Target, an ATP-binding cassette domain-containing protein from the Terrabacteria group: FGGDLGFYGRATAKQNLSFFADLAKIPYRKQKKEIERVLDLVDLTSDMNNKVQFFSKGMKQRMHIARALLGDPKLILLDEPTDDLDVEIATNIRKVIKDLAQTNTSILLTSHMMSEVEALSNQIILLGAGKIYAKGTVEEIIEMSN

Starting minibinder: PFNKVAGINMPPSKDSPRNPGFGNPAGPSKEYLRSLLAALEEAYEQAEDPELKEAIRAAIEIVRKRLAQ

This is the structural model for those sequences.
Amino acid sequence: FGGDLGFYGRATAKQNLSFFADLAKIPYRKQKKEIERVLDLVDLTSDMNNKVQFFSKGMKQRMHIARALLGDPKLILLDEPTDDLDVEIATNIRKVIKDLAQTNTSILLTSHMMSEVEALSNQIILLGAGKIYAKGTVEEIIEMSN
Amino acid sequence: PFNKVAGINMPPSKDSPRNPGFGNPAGPSKEYLRSLLAALEEAYEQAEDPELKEAIRAAIEIVRKRLAQ
């Protein structure tokens, strides 16, 4: 879904998430609670009636995470979730992801930064040239480097 | 050397008191792992980026290993 980086900018956060909840075939009677749930998980509840076009980069990234959470999936994929964000905004996004890791949702994330993956994951996969160099817990990866 | 890192978060195998009431006695159940595996396999089929597909495949291997023990 295109337009304003995958959101309709002239619509509010709530309106955008309602559209995606419909696409995910979430029953109408459950949509209000589901939208409130995902906005709370990404700390955007106070902004639910604000138009997405006025959201900061960090708020837009949190909206992408909220969209991925619709329907309470077992797995979400976050491809370079803090890429192109300054340090302060990236830290806030990492806090959101870390809090999500305390739920029943598994998160597969990618990054060019080992420290980010270590902070947010308990199973690490090292990739290069389309190959898997290593995988395992942080401790297992460290033992391999010795 | 590697140029990208992927990670997957699964419920810890050891007790974690950070969020009491989330039911984490001994790590993920086999039911949880089977559900996660199904989601990973679906994601693998849908992904178009080769590096993302390899990360998903590696995650599948990790989950399958846990299921086989």
């Amino acid at each position: 879904f295109g337009g304003d980086l995958g959101f309709y900018g002239r619509a509010t956060a709530k309106q955008n998430l309602s559209f995606f909840a419909d696409l995910a075939k979430i029953p109408y009677r459950k949509q209000k609670k589901e939208i409130e749930r995902v906005l709370d998980l990404v700390d955007l509840t106070s902004d639910m009636n604000n138009k997405v076009q006025f959201f900061s980069k960090g708020m837009k990234q949190r909206m992408h995470i909220a969209r991925a959470l619709l329907g309470d999936p077992k797995l979400i994929l976050l491809d370079e979730p803090t890429d192109d964000l300054d340090v302060e905004i990236a830290t806030n996004i990492r806090k959101v992801i870390k809090d999500l890791a305390q739920t029943n949702t598994s998160i597969l994330l990618t990054s060019h930064m080992m420290s980010e993956v270590e902070a947010l994951s308990n199973q690490i996969i090292l990739l290069g040239a389309g190959k898997i160099y290593a995988k395992g817990t942080v401790e297992e990866i460290i033992e391999m480097s010795n | 050397p590697f140029n990208k890192v992927a990670g997957i978060n699964m419920p810890p195998s050891k007790d974690s008191p950070r969020n009491p009431g989330f039911g984490n006695p001994a790590g993920p159940s086999k039911e949880y792992l089977r559900s996660l595996l199904a989601a990973l396999e679906e994601a693998y089929e849908q992904a178009e980026d080769p590096e993302l597909k390899e990360a998903i495949r590696a995650a599948i291997e990790i989950v399958r290993k846990r299921l086989a023990q």

All structures here are modeled, and the effects on binding are estimates that no experiment has tested.

## Candidate 1

Does F2->M + A6->K + L52->H in the binder sacrifice binding strength?

Yes, predicted strength falls sharply, and the starting design remains the parent sequence, the best so far. In it, F2 rests against target L126, L127 and Y133, A6 against target I125, and L52 grazes target T110. The candidate has no reliable bound position. Losing the aromatic ring or crowding lysine against a hydrophobic strand could each be responsible.

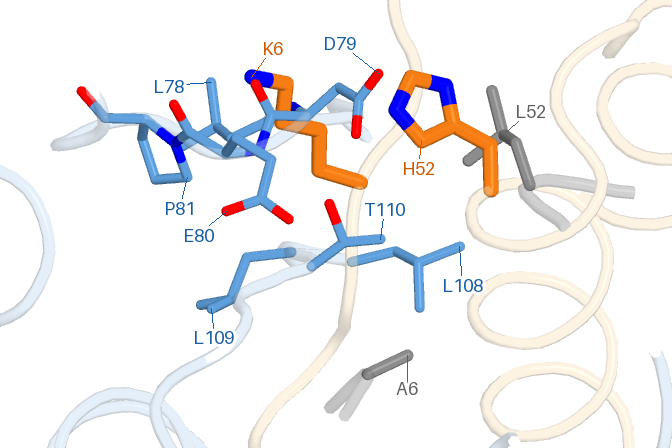
A6->K + L52->H overlaid on the parent's pose, with old side chains gray, new ones orange and target residues, including D79, E80 and T110, blue. Dashes in these pictures mark polar contacts in a single prediction; the discussion ignores those that don't recur across predictions.

## Candidate 2

What consequence does Y32->R + D49->R have for binding?

Predicted binding becomes much weaker. Binder D49 lies near the like-charged target D79, so arginine looks attractive there, yet no dependable complex emerges. Any benefit may be outweighed by losing Y32, which lies against target K74 and hydrogen-bonds to S106. Arginine at 32 would also put positive charge beside that lysine.

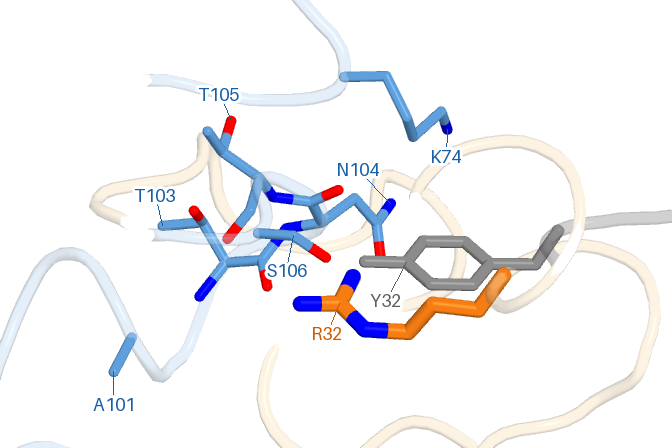
Y32->R overlaid on the parent's pose near target K74, N104 and S106.

## Candidate 3

Is binding gained or reduced with Y32->I + R57->N?

Greatly reduced, the prediction says, and the binder's placement becomes uncertain. R57 only brushes target I132, so suspicion again falls on Y32 in the binder's first helix. Isoleucine is hydrophobic but lacks tyrosine's reach and a hydroxyl for target S106.

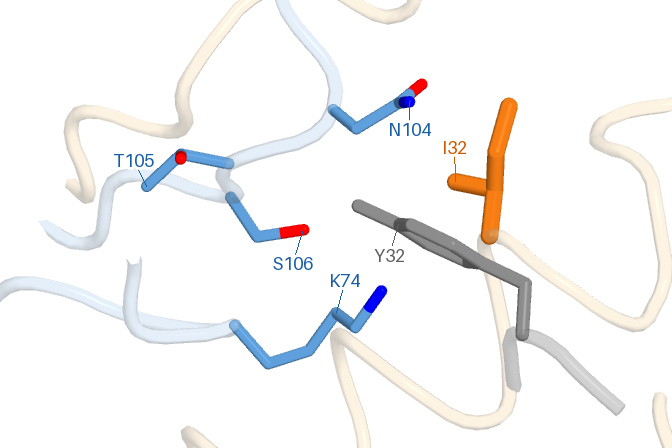
Y32->I overlaid on the parent's pose near target K74, N104 and S106.

## Candidate 4

How would binding shift if the binder took on S35->E + E51->D?

It is predicted to strengthen, and both substitutions enter the parent sequence. S35 already touches target K74; glutamate keeps that contact and adds a salt bridge, the likeliest source of the gain. Binder position 51 only skims the target before and after, while I62 loses contact with target K135.

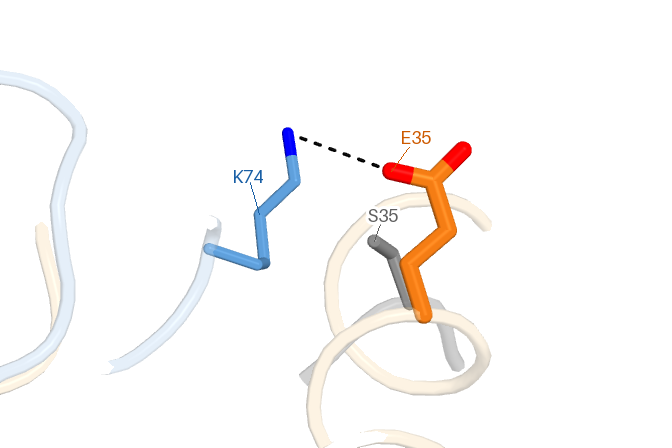
S35->E beside target K74.

## Candidate 5

Assuming the K4->R + P12->L + K65->R candidate were built, would it beat the parent sequence at binding?

Yes, by prediction, and all three are carried forward. On the binder's strand, R4 keeps lysine's salt bridges to target D79 and E80, replaces packing against T110 with a hydrogen bond, and reaches H112. Arginine's broad charged group can serve several partners, which may explain the gain. L12 just grazes target N122, and position 65 makes no lasting contact either way.

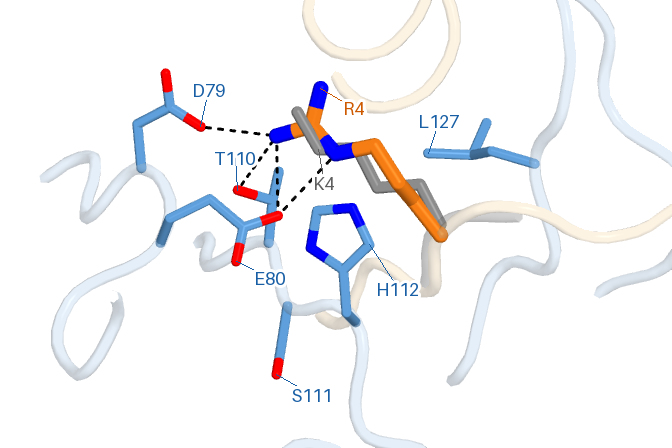
K4->R among target D79, E80, T110 and H112.

## Candidate 6

Does N3->T + R18->K + L40->M sacrifice binding strength?

Yes, modeled strength drops. Locally little changes: T3 keeps the backbone bond to target L127, M40 still meets target L75, and K18 merely brushes target Q102. Elsewhere, binder R4, I56 and A58 lose packing while I8 and N9 gain contacts. This suggests a shifted fit but singles out no substitution.

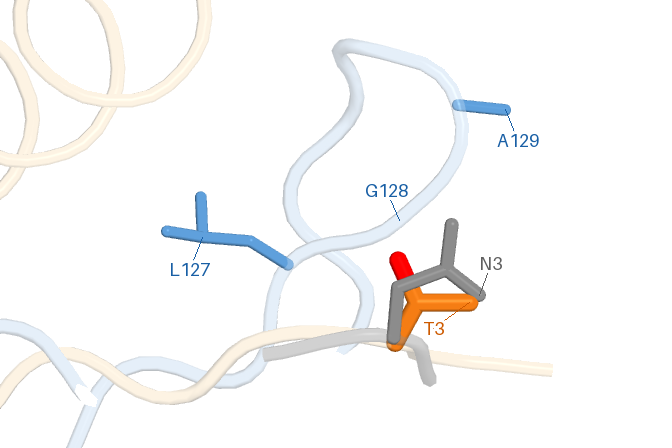
N3->T near target L127, G128 and A129.

## Candidate 7

What consequence does F2->A + A43->I + E54->D have for binding?

Computed binding becomes far weaker. Alanine gives up the ring's packing against target L126 and Y133, and neighboring binder N3 loses its backbone bond to target L127. The shorter D54 loosens contact with target G130. I43 gains packing against target L75 and L77, apparently too little to offset a loosened strand end.

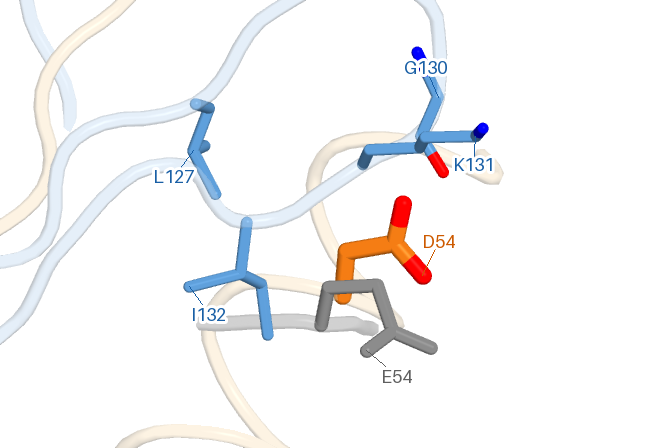
E54->D near target G130, K131 and I132.

## Candidate 8

Is binding gained or reduced with V5->F + E61->Q?

Neither; predicted binding is about the same, and the parent sequence stays. F5 retains valine's contacts with target M114, V117 and L126 and adds H112 and M113, so a ring fits here. Meanwhile Q61 trades a salt bridge to target K135 for a hydrogen bond, and R4 loses packing against target E80. These effects may cancel, or each may be small.

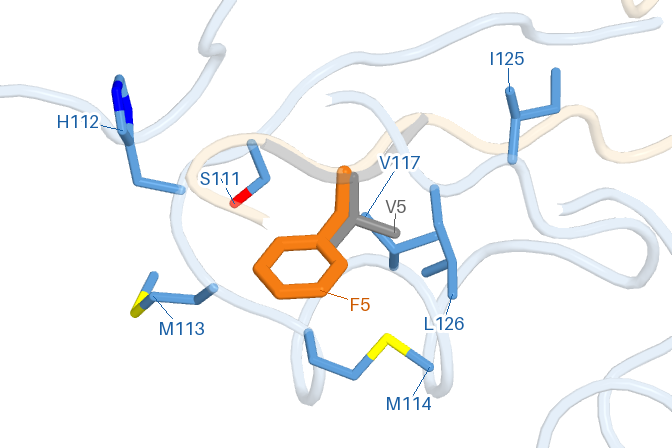
V5->F among target H112, M114, V117 and L126.

## Candidate 9

How would binding shift with D51->S + A59->V?

It is expected to weaken. In the current parent sequence, D51 hydrogen-bonds to the backbone of target G130, and serine loses that bond. V59 only skims target L108 and I125, while binder I56 and I62 lose packing against target L108 and Q123 respectively. The branched valine may be nudging the second helix away.

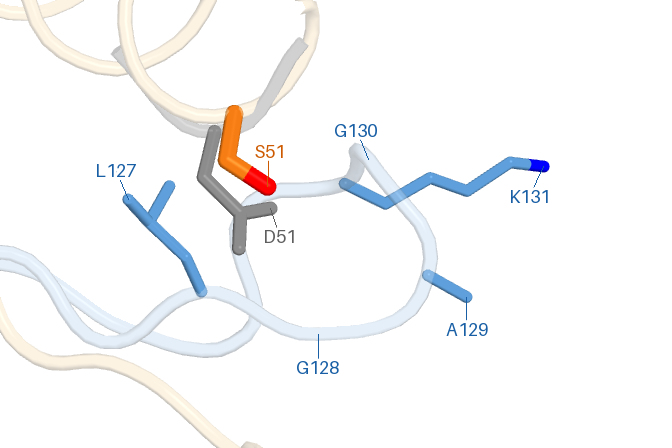
D51->S beside target L127 through K131.

## Candidate 10

If P11->S + N19->D were built, would it outbind the parent sequence?

No, it is predicted to fall far short. Binder P11 nestles against target N104 and T105, whereas serine only grazes target A101 and T103. Y32 also loses its packing against target N104. Position 19 has no lasting contact in either form, so the rigid proline may be what steadies this loop.

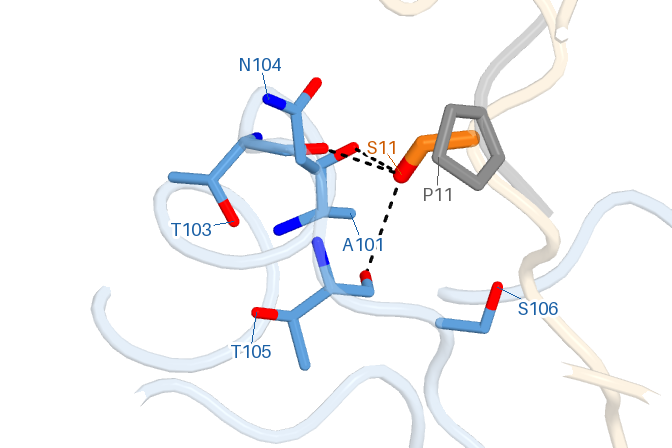
P11->S near target A101, T103, N104 and T105.

## Candidate 11

Does P1->Q + R66->M sacrifice binding strength?

No, predicted strength improves, and both join the parent sequence. Where proline hardly reaches target Y133, Q1 lies against it, and binder A6 regains packing against target I125. Position 66 has no stable contact before or after. A better seated strand is a plausible reason, though an indirect effect of M66 remains possible.

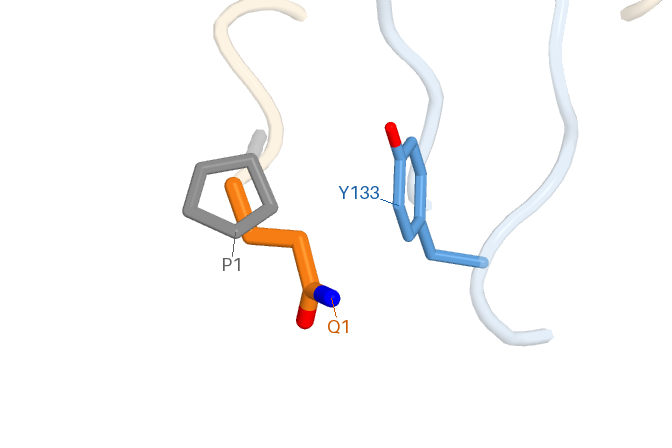
P1->Q beside target Y133.

## Candidate 12

What does R4->I + F22->S + L40->W do to binding?

Modeled binding becomes much weaker, with no trustworthy bound arrangement. Isoleucine cannot reproduce R4's salt bridges to target D79 and E80 or its hydrogen bond to T110. Tryptophan may also be too bulky where L40 meets target L75. Binder F22 has no persistent target contact to lose.

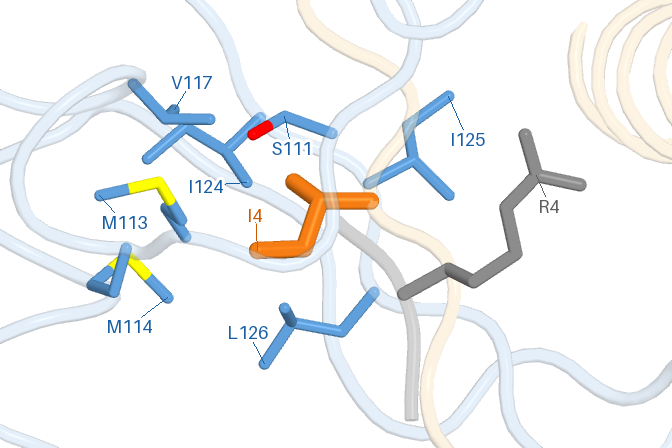
R4->I shown with target S111, M114, V117 and L126.

## Candidate 13

Is binding gained or reduced with E54->D + E61->K?

Neither; the prediction is essentially unchanged, and the parent sequence is kept. D54 loses packing against target G130, and K61 loses both packing and the salt bridge with target K135. These second-helix contacts therefore seem dispensable, which also makes E54->D an unlikely cause of the drop in candidate 7.

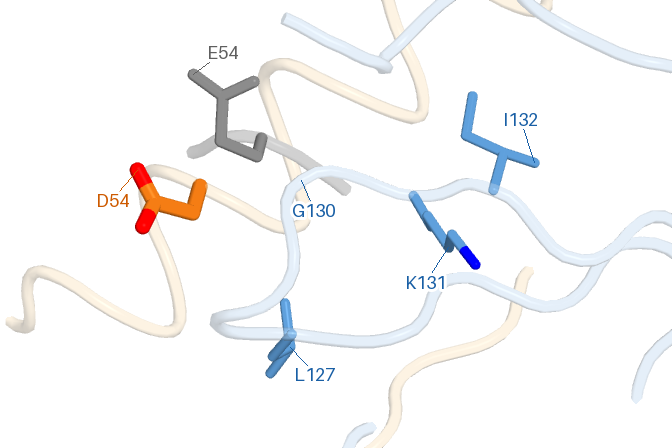
E54->D near target L127, G130 and I132.

## Candidate 14

How would binding shift if the binder took on N9->Q + Y32->L?

It is predicted to weaken severely, leaving no settled placement. Binder N9 hydrogen-bonds to target N122, a geometry that the longer glutamine might miss. Leucine cannot make Y32's hydrogen bonds to target N104 and S106. Another replacement of Y32 thus accompanies a collapse, though never as the sole substitution.

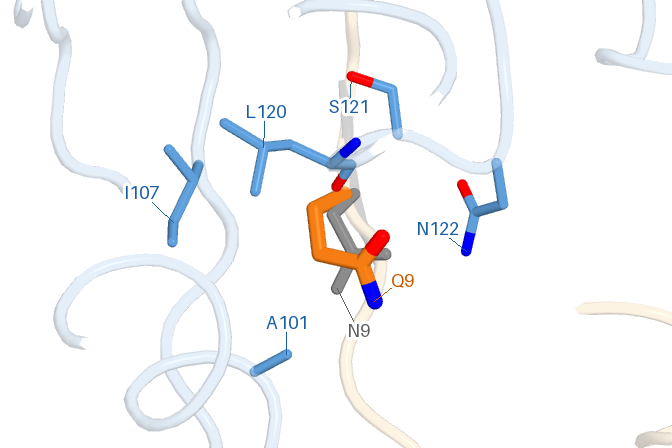
N9->Q shown with target I107, L120 and N122.

## Candidate 15

Assuming A6->V + I8->F + N9->P were built, would it beat the parent sequence?

No, its computed binding falls far short, and its position is unresolved. All three sites pair with the target through their backbones: A6 with I125, I8 with N122 and Q123, and N9 with I107. Proline lacks the amide hydrogen used in strand pairing, and the larger side chains at 6 and 8 may add crowding.

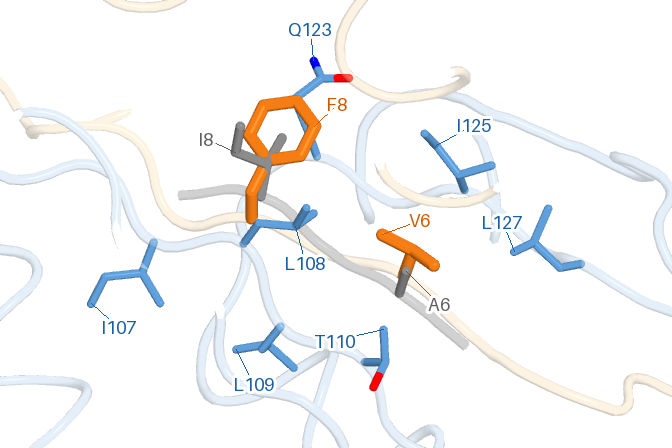
A6->V + I8->F shown with target L108, T110, Q123 and I125.

## Candidate 16

Does V5->N + E35->Y sacrifice binding strength?

Yes, a large loss is predicted, and no convincing complex forms. Asparagine would put a polar amide where V5 meets hydrophobic target M114, V117 and L126. Since phenylalanine fits there, polarity is a likelier problem than size. Tyrosine at 35 also removes the salt bridge to target K74.

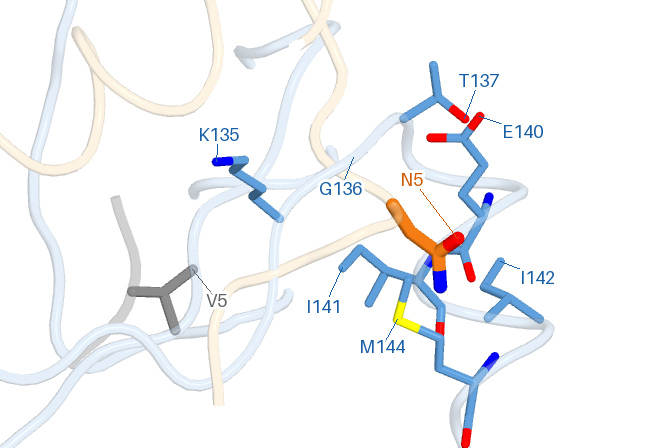
V5->N overlaid on the parent's pose, with target K135, T137, E140 and I141.

## Candidate 17

What consequence does G7->F + I56->Y have for binding?

Predicted binding becomes far weaker, and the binder cannot be placed with confidence. G7 pairs through its backbone with target L109, while I56 rests against the adjacent target L108. Two added rings probably overfill this region, although either might do so alone.

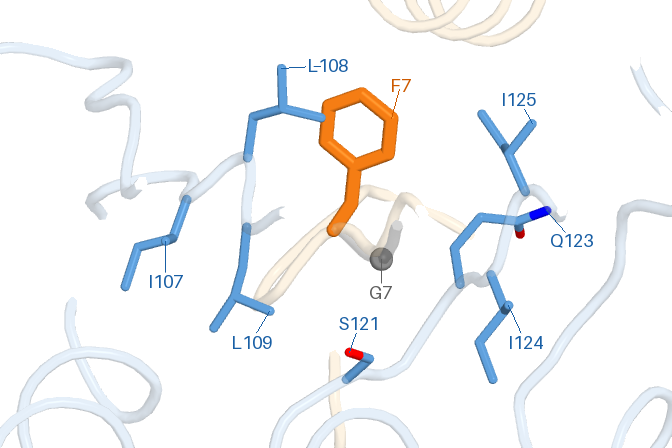
G7->F shown with target L108, L109, Q123 and I125.

## Candidate 18

Is binding gained or reduced with I8->R + E35->W?

Heavily reduced in the model, with no reliable bound position. Arginine would bring charge to where I8 lies against target L108 and Q123, and tryptophan cannot keep E35's salt bridge to target K74. Their effects cannot be separated.

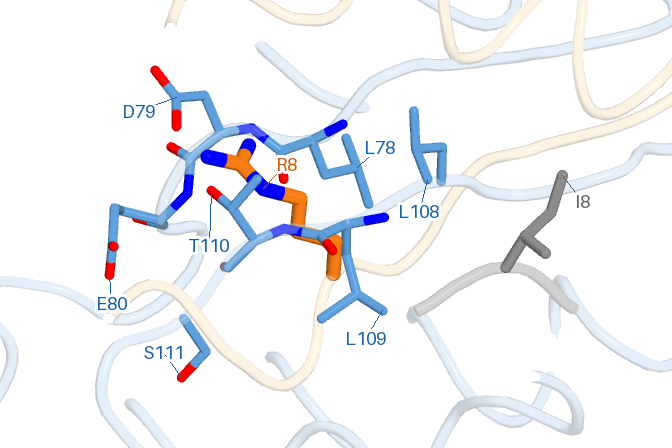
I8->R overlaid on the parent's pose, with target D79, E80, L108 and T110.

## The resulting design

The best design, candidate 11, is predicted to bind far better than the start: QFNRVAGINMPLSKDSPRNPGFGNPAGPSKEYLRELLAALEEAYEQAEDPDLKEAIRAAIEIVRRMLAQ

It carries P1->Q + K4->R + P12->L + S35->E + E51->D + K65->R + R66->M.

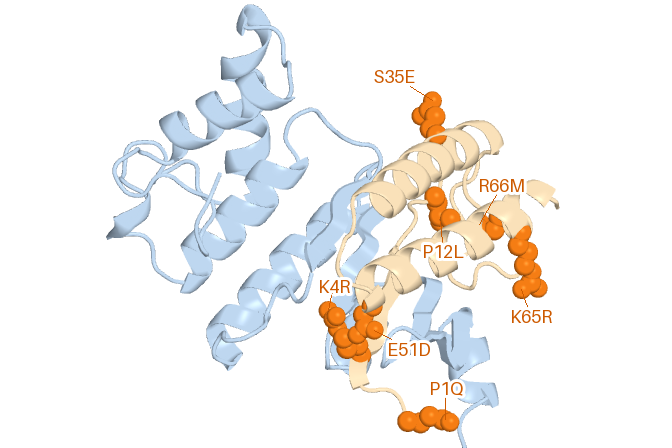
The final complex, with the target pale blue, the binder pale orange and side chains that differ from the start as orange spheres.

## What the target wants

The predictions favor a binder strand, positions 3 to 9, that pairs its backbone with target I107 to S111 on one side and N122 to L127 on the other. Because substitutions came in groups, individual preferences are inferences. They point to arginine at 4 for target D79 and E80, a hydrophobic residue at 5, small residues at 6 and 7, isoleucine at 8 and asparagine at 9. Binder Q1, F2 and P11 appear to secure the strand's ends.

In the binder's helices, the predictions favor Y32 for packing and hydrogen bonds, an acid at 35 for target K74, aliphatic side chains at 36, 40 and 56 for target L75 and L108, and D51 for the backbone of target G130. Binder positions 54 and 61 seem tolerant. The predictions argue against replacing F2 or Y32, removing the charge at 4 or 35, placing polar groups at 5 or 8, and disrupting the strand with proline or with bulk at 6 and 7.